User: The target is the CRISPR-associated endoribonuclease Cas2 from Nitrincola tibetensis: MKIMHLQHYLVCYDIADPRRLQRVFKASRKVGIAFQYSVVYLYCTDEKLDEFLLYISQLINPLEDDIRAYRISSVNHIKTLGEPLIPEGIHARWTVHFS

The starting binder is a nanobody: QVQLVESGGGLVQAGGSLRLSCAASGNKFKNSLMGWYRQTPGSQRELVATILRLAGKFAGNTNYVDSVKGRFTISGDNAKNTVYLQMSSLKPEDTAVYYCNLTVVNKEAGELENYWGQGTQVTVSS

Predicted complex (target, then binder):
């Protein structure tokens, strides 16, 4: 029996090429909430995070691009300044699974 | 130590077929991406085909560059920890060094790690 353990992740990417960045951004919107163009929030199992990271690894140039995933305790402590890319209160499809 | 050993390259006439193999040893990753890249002199290394491994098994999730769709097929053998690239209807522009790649998530750093084979030459003559 698999034990599902959902955790909060921020996946941050620094993509040197605009076309690759757009493809990564498009892929990230399918699985999480884009907090910024280069930062996506995922609420998922560790296995799903691995799957996402391995999927987008096909879209990047490992010599020029960087991806990092950070586990965070909650989204409630994130502070913002300015106009966020996505309106406050938006839920990703994966966060619906938690509810 | 992770090691990747490619085999199956060589010289073939246009329209012919080759099957590349890449055996991974040293460590068996539950979640990984394996695949093939190719490179010609003066160009960047190009993704050719990939296959996803989830929960220790090769899944049906494959990806191909447009120029090889319908001609190349990637597959995996879980027992042998090996991936294959079946290349059919080969063209002179498929001439390149083909590199096996294994991509895994480094849990400590939260980043991707890439392992590469030494490469195998594929030459397609007219």
């Amino acid at each position: 029996m698999k034990i599902m353990h959902l955790q909060h992740y921020l996946v941050c990417y620094d993509i040197a090429d605009p076309r690759r960045l757009q493809r990564v951004f498009k892929a990230s919107r399918k699985v999480g909430i884009a907090f910024q163009y280069s930062v996506v929030y995922l609420y998922c199992t560790d296995e799903k995070l691995d799957e996402f990271l391995l999927y987008i690894s096909q879209l990047i140039n490992p010599l020029e691009d960087d991806i990092r995933a950070y586990r965070i305790s909650s989204v409630n402590h994130i502070k913002t300044l300015g106009e966020p890319l996505i309106p406050e209160g938006i839920h990703a499809r994966w966060t619906v699974h938690f509810s | 130590q992770v090691q990747l050993v490619e085999s199956g390259g060589g010289l073939v006439q246009a329209g012919g077929s080759l099957r590349l193999s890449c055996a991974a040893s040293g460590n068996k990753f539950k979640n990984s991406l394996m695949g093939w890249y190719r490179q010609t002199p003066g160009s960047q290394r190009e993704l050719v085909a990939t296959i996803l491994r989830l929960a220790g098994k090769f899944a049906g999730n494959t990806n191909y560059v447009d120029s090889v769709k319908g001609r190349f097929t990637i597959s995996g053998d879980n027992a042998k920890n090996t991936v294959y690239l079946q290349m059919s209807s080969l063209k002179p522009e498929d001439t390149a060094v083909y590199y096996c790649n294994l991509t895994v998530v480094n849990k400590e750093a939260g980043e991707l790690e890439n392992y590469w084979g030494q490469g195998t030459q594929v030459t397609v003559s007219s």

How does it sit on Cas2?

Reply: It lies along a helix. With each chain numbered sequentially, binder Val105 and Leu112 in CDR3 cover a patch around target Leu53, while binder Leu52 meets target Leu54. Binder Lys107 pairs with target Asp46 and Asp50, and binder Leu33, Leu47, Thr50 and Asn63 surround target Gln58. These structures and all the binding effects are model predictions, so experiments might show something different.

User: What happens with binder Leu52 to Ile plus Val105 to Thr?

Reply: The pair is predicted to weaken binding greatly. Leu52 normally meets target Leu54, and Val105 covers target Asp50, Leu53 and Leu54, but the mutant has no reliable pose. A hydroxyl may suit that greasy patch poorly, though neither mutation is isolated.

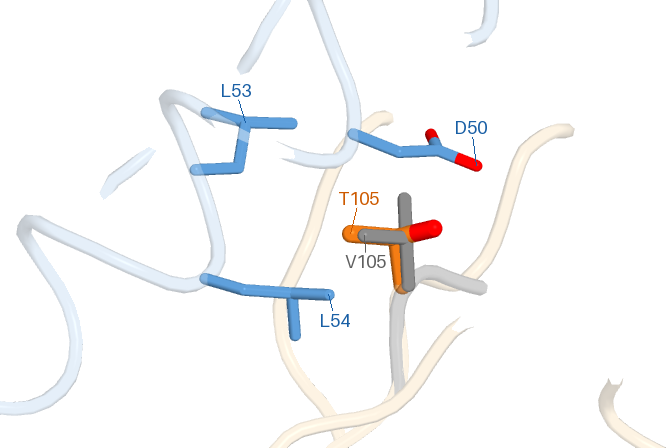
Binder Val105 to Thr, superimposed near target Asp50, Leu53 and Leu54, with the old side chain gray, the new orange and target residues blue. Dashes in these pictures mark polar contacts in a single prediction; the text goes by what most predictions agree on, which may be fewer bonds.

User: And binder Ser32 to Tyr?

Reply: Expected affinity is about unchanged. Either CDR1 side chain only grazes target Leu54, and binder Asn31 loses its hydrogen bond to target Asp50. The starting design remains the baseline.

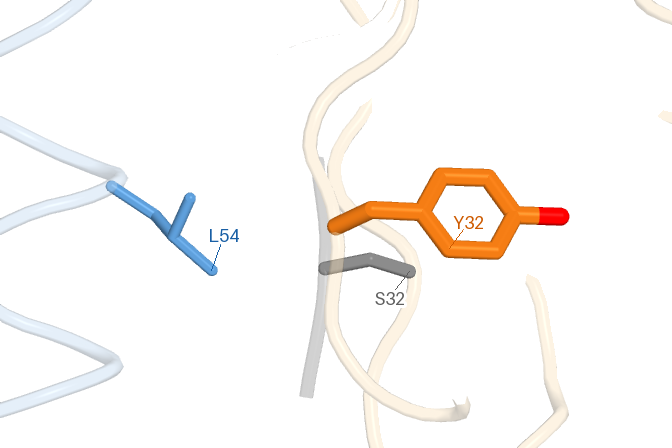
Binder Ser32 to Tyr, with target Leu54.

User: What about binder Phe58 to Pro?

Reply: It is expected to enhance affinity and becomes the baseline. Neither residue keeps contact with Cas2, so proline may act by shaping CDR2. Binder Leu33 and Leu52 gain packing against target Ser57 and Tyr55, respectively. However, binder Asn31 loses its bond to target Asp50, binder Leu47 leaves target Gln58, and binder Lys57 nears the like-charged target Lys48.

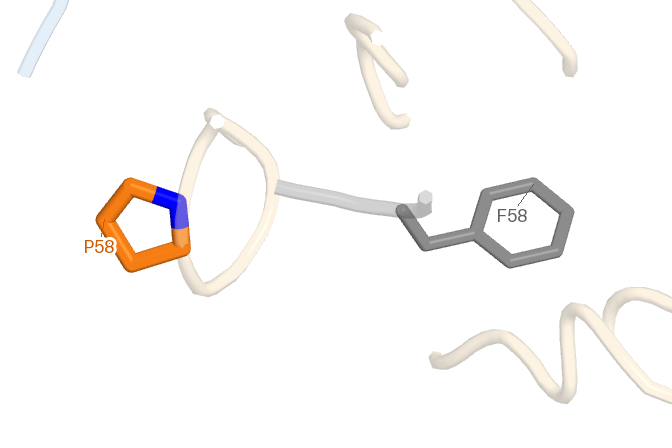
Binder Phe58 to Pro, superimposed.

User: How does binder Met34 to Ala fare?

Reply: It is inferior by the score. This CDR1 position has no lasting target contact either way, but target Gln58 trades its hydrogen bond with binder Thr50 for packing with binder Leu52. Methionine may support the fold beneath the loops.

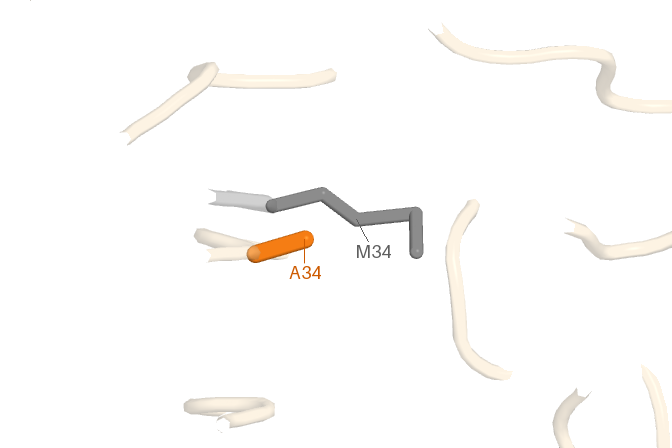
Binder Met34 to Ala.

User: Binder Thr50 to Lys together with Ala109 to Trp?

Reply: The mutant is about level by the score, so the baseline stays. The pose changes: Thr50 bonds to target Gln58, whereas Lys50 forms salt bridges with target Asp46 and Asp50. In CDR3, Trp109 loses alanine's faint touch on target Arg68. New charge pairs need not bring a net gain.

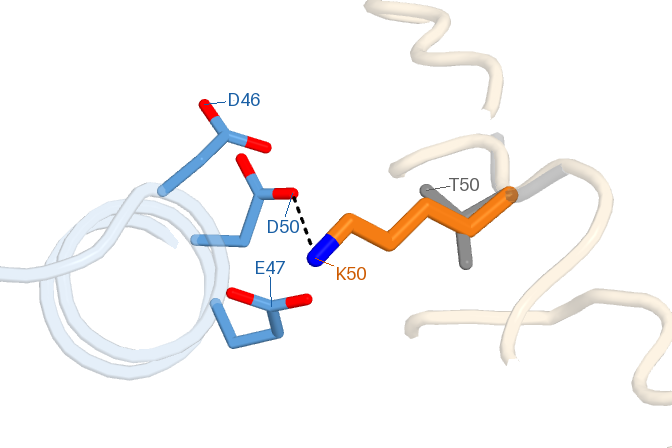
Binder Thr50 to Lys, superimposed near target Asp46, Glu47 and Asp50.

User: What of binder Ser32 to Asp with Leu112 to Tyr?

Reply: This is expected to reduce affinity sharply. Ser32 only skims target Leu54, while Leu112 nestles against target Leu53, Ser57 and Ile67. The mutant cannot be placed confidently. Tyrosine may be too bulky there, but the aspartate could also contribute.

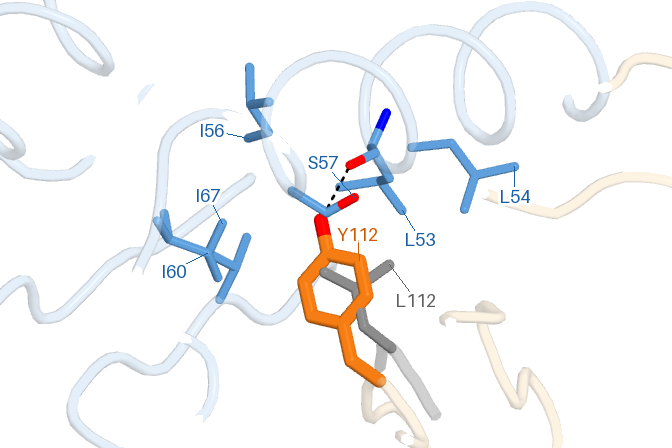
Binder Leu112 to Tyr, with target Leu53, Ser57 and Ile67.

User: And binder Leu112 to Asp alone?

Reply: It is predicted to weaken binding severely. Leucine's fit against target Leu53, Ser57 and Ile67 gives way to an uncertain pose, probably because burying a charge on this largely nonpolar surface is costly.

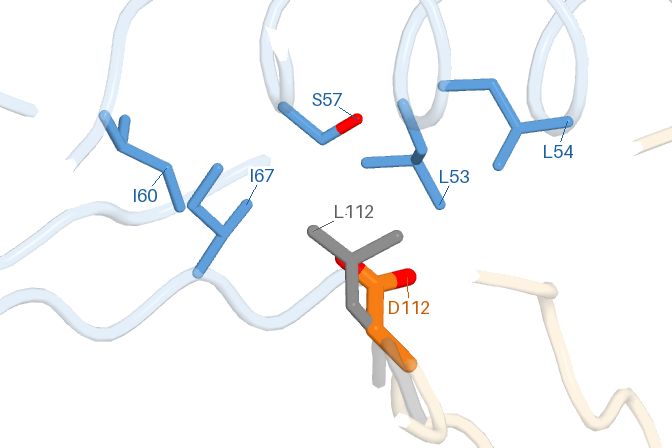
Binder Leu112 to Asp, superimposed near target Leu53, Ser57 and Ile67.

User: How about binder Asn31 to Trp and Ala109 to Trp?

Reply: By the score, that mutant is far inferior. The original residues merely brush target Leu54 and Arg68, respectively, and no dependable pose emerges with both rings. Crowding is plausible, although Trp109 is tolerated alongside Lys50, in a different pose.

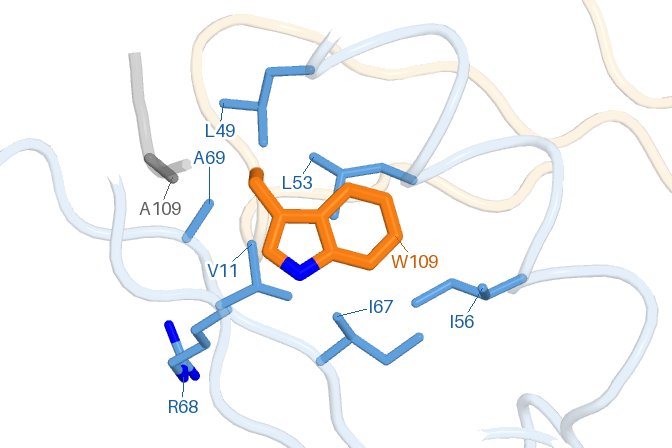
Binder Ala109 to Trp, superimposed near target Ile67, Arg68 and Ala69.

User: Binder Val104 to Asp plus Asn114 to Gln?

Reply: Together they are expected to reduce affinity. In the baseline, these CDR3 residues lightly touch target Leu54 and Pro62, respectively, and the mutant's placement is uncertain. Such slight contacts do not explain the loss.

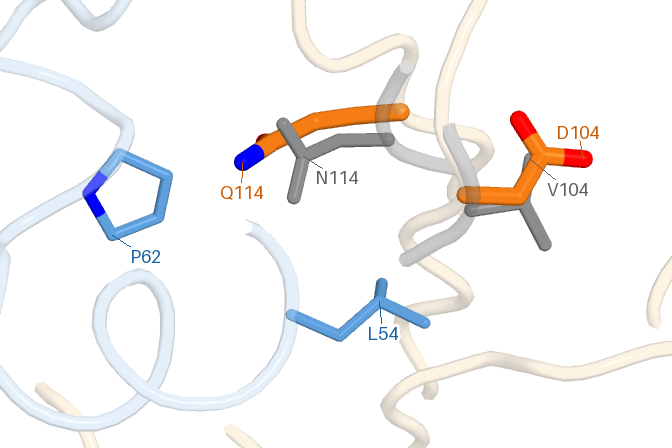
Binder Val104 to Asp and Asn114 to Gln, with target Leu54 and Pro62.

User: What does binder Leu33 to Tyr do?

Reply: It is predicted to weaken binding a great deal. Leu33 in CDR1 rests against target Ser57 and Gln58, while tyrosine yields no convincing pose. The larger ring may not fit so close to the helix.

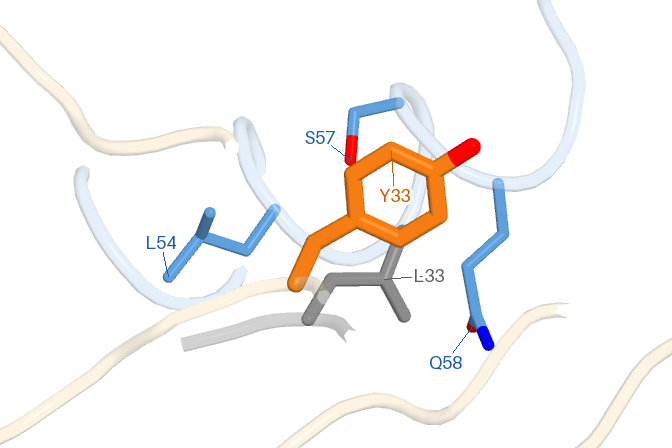
Binder Leu33 to Tyr, with target Leu54, Ser57 and Gln58.

User: And binder Leu112 to Ile?

Reply: Predicted binding hardly changes, and leucine stays. Isoleucine loses target Ser57 but keeps Leu53 and Ile67, suggesting that an aliphatic side chain of this size is what matters.

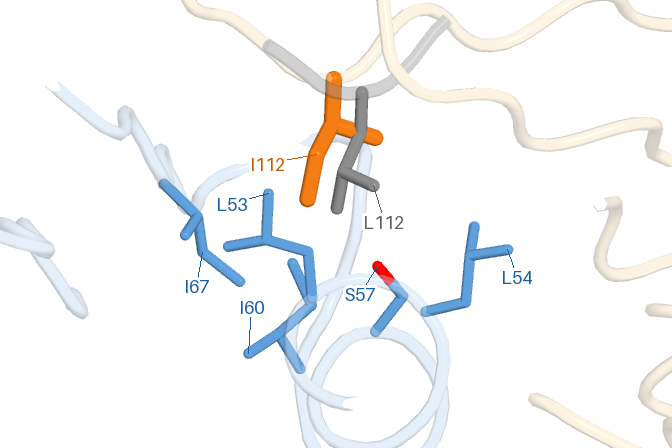
Binder Leu112 to Ile, with target Leu53, Ser57 and Ile67.

User: What about binder Leu52 to Gln?

Reply: It roughly ties by the score and is not kept. Leucine's packing against target Leu54 and Tyr55 fades to glancing contacts, while binder Asn31 regains its bond to target Asp50. This CDR2 position seems to tolerate a polar residue.

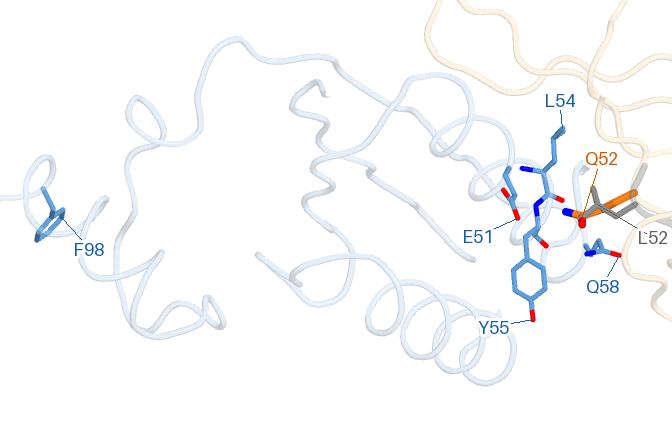
Binder Leu52 to Gln, with target Glu51, Leu54, Tyr55 and Gln58.

User: Binder Gly110 to Arg?

Reply: Expected affinity stays much the same, so glycine remains. Its backbone hydrogen bond to target Ala69 gives way to arginine's packing on target Asp46 and Leu49 and salt bridges with Asp46 and Asp50. Binder Lys107 loses those same bridges, so one CDR3 cation apparently just replaces another.

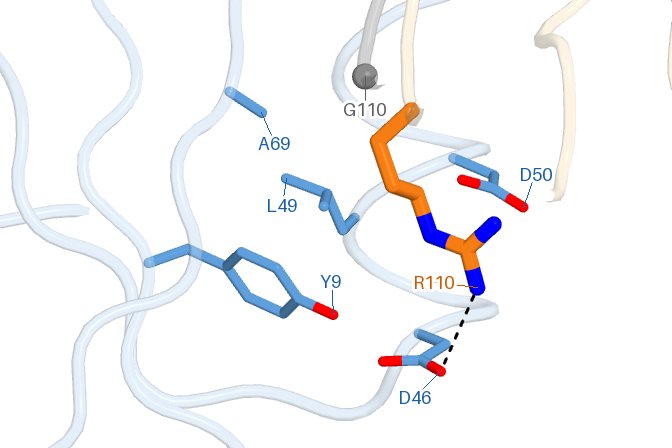
Binder Gly110 to Arg, with target Asp46, Leu49, Asp50 and Ala69.

User: How does binder Ser32 to Tyr fare on the Pro58 baseline?

Reply: Here it is predicted to strengthen binding, and it joins the baseline. Both residues still only graze target Leu54, and binder Leu52 loses its packing with target Tyr55, so the contacts do not explain the gain. The earlier neutral result suggests that background may matter.

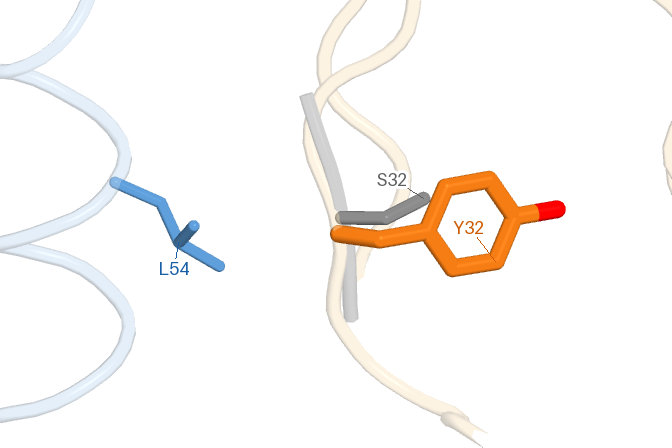
Binder Ser32 to Tyr, beside target Leu54.

User: And binder Gly110 to Arg with Leu112 to Lys?

Reply: The combination is far inferior by the score. Neither new residue holds onto Cas2, so the backbone bond to target Ala69 and the packing against Leu53 and Ser57 vanish. Binder Glu111 and Trp116 also release target Arg68 and Pro62. Since Arg110 alone is tolerated on the earlier baseline, the charge at 112 is the likelier cause.

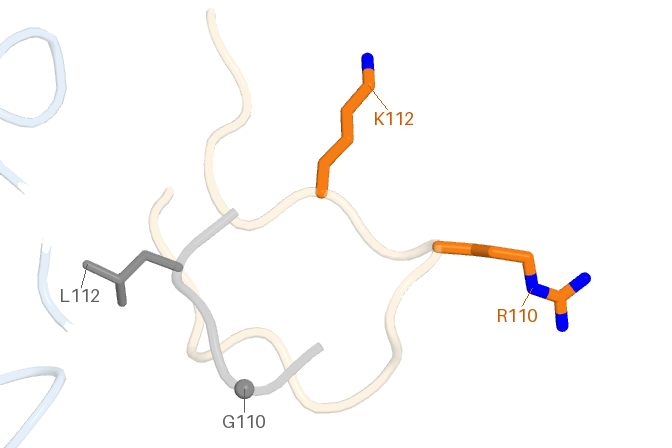
Binder Gly110 to Arg and Leu112 to Lys, superimposed.

User: What happens with binder Lys107 to Arg?

Reply: This mutation is expected to enhance affinity and is carried forward. Arginine keeps the salt bridges to target Asp46 and Asp50 and adds packing against Asp46. Its broad, flat charged group may span the acidic cluster better than lysine's tip.

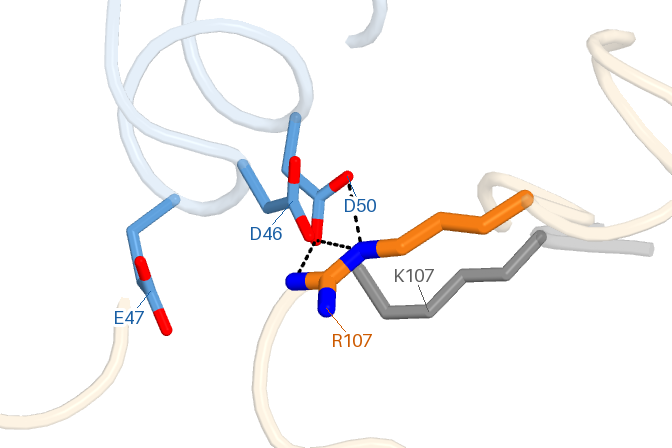
Binder Lys107 to Arg, with target Asp46, Glu47 and Asp50.

User: Binder Thr50 to Gly plus Glu111 to Arg?

Reply: The mutant is superior by the score and becomes the baseline. Gly50 in CDR2 gives up the hydrogen bond to target Gln58, and Arg111 in CDR3 replaces a salt bridge to target Arg68 with a nearby like charge. Binder Asn31 gains packing against target Asp50, but the contacts leave the improvement largely unexplained, and neither mutation can be credited alone.

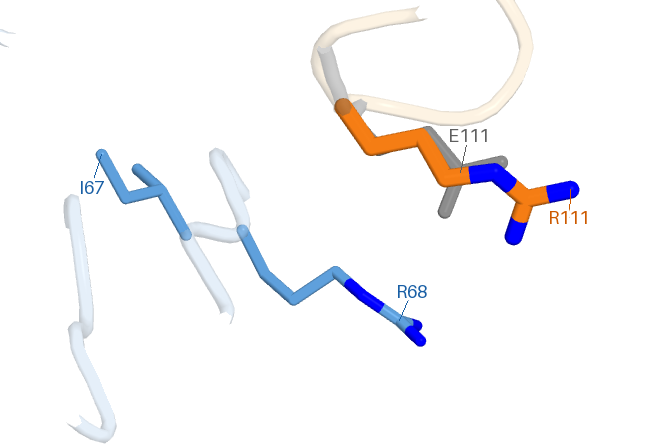
Binder Glu111 to Arg, with target Ile67 and Arg68.

User: How about binder Arg107 to Lys with Leu112 to Ser?

Reply: They are expected to reduce affinity greatly. In the baseline, Arg107 bridges target Asp46, Glu47 and Asp50, and Leu112 lies against target Leu53 and Ser57. The mutant has no trustworthy pose. Lysine works in earlier designs, so the small, polar serine is the stronger suspect.

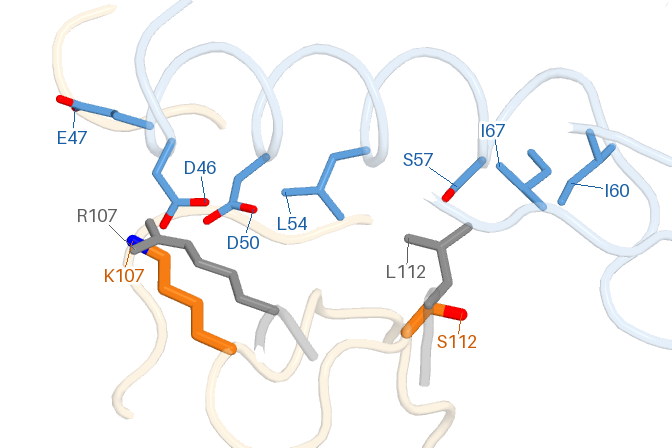
Binder Arg107 to Lys and Leu112 to Ser, with target Asp46, Glu47, Asp50 and Ser57.

User: Which design comes out best?

Reply: It carries binder Ser32 to Tyr, Thr50 to Gly, Phe58 to Pro, Lys107 to Arg and Glu111 to Arg. It is far superior to the start by the score, with a confidently predicted interface. Its sequence is: QVQLVESGGGLVQAGGSLRLSCAASGNKFKNYLMGWYRQTPGSQRELVAGILRLAGKPAGNTNYVDSVKGRFTISGDNAKNTVYLQMSSLKPEDTAVYYCNLTVVNREAGRLENYWGQGTQVTVSS

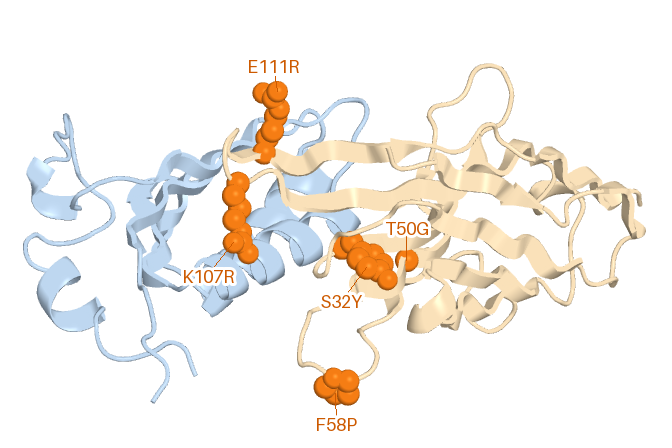
The final complex, with the target pale blue, the binder pale orange and side chains that differ from the start as orange spheres.

User: What does this target want from a binder?

Reply: The predictions favor aliphatic side chains along the target helix. Binder position 112 suits leucine or isoleucine against target Leu53, and position 33 prefers leucine to tyrosine beside target Gln58. Binder Val105 stays on target Leu53 and Leu54, though it is never mutated alone. Target Asp46, Glu47 and Asp50 favor a positive partner, with arginine preferred at binder 107.

Around this core, binder Gly110 bonds to the backbone of target Ala69, binder Asn31 bonds to target Glu47 and Asp50, and framework Tyr37 and Trp116 cover target Pro62. The predictions also favor binder Pro58, Met34 and, alongside Pro58, Tyr32, perhaps for structural support, plus Gly50 and Arg111 as a pair.

They argue most clearly against charge at binder 112, and mutants carrying tyrosine or serine there also fare badly. Extra cations near the acidic cluster bring no predicted gain.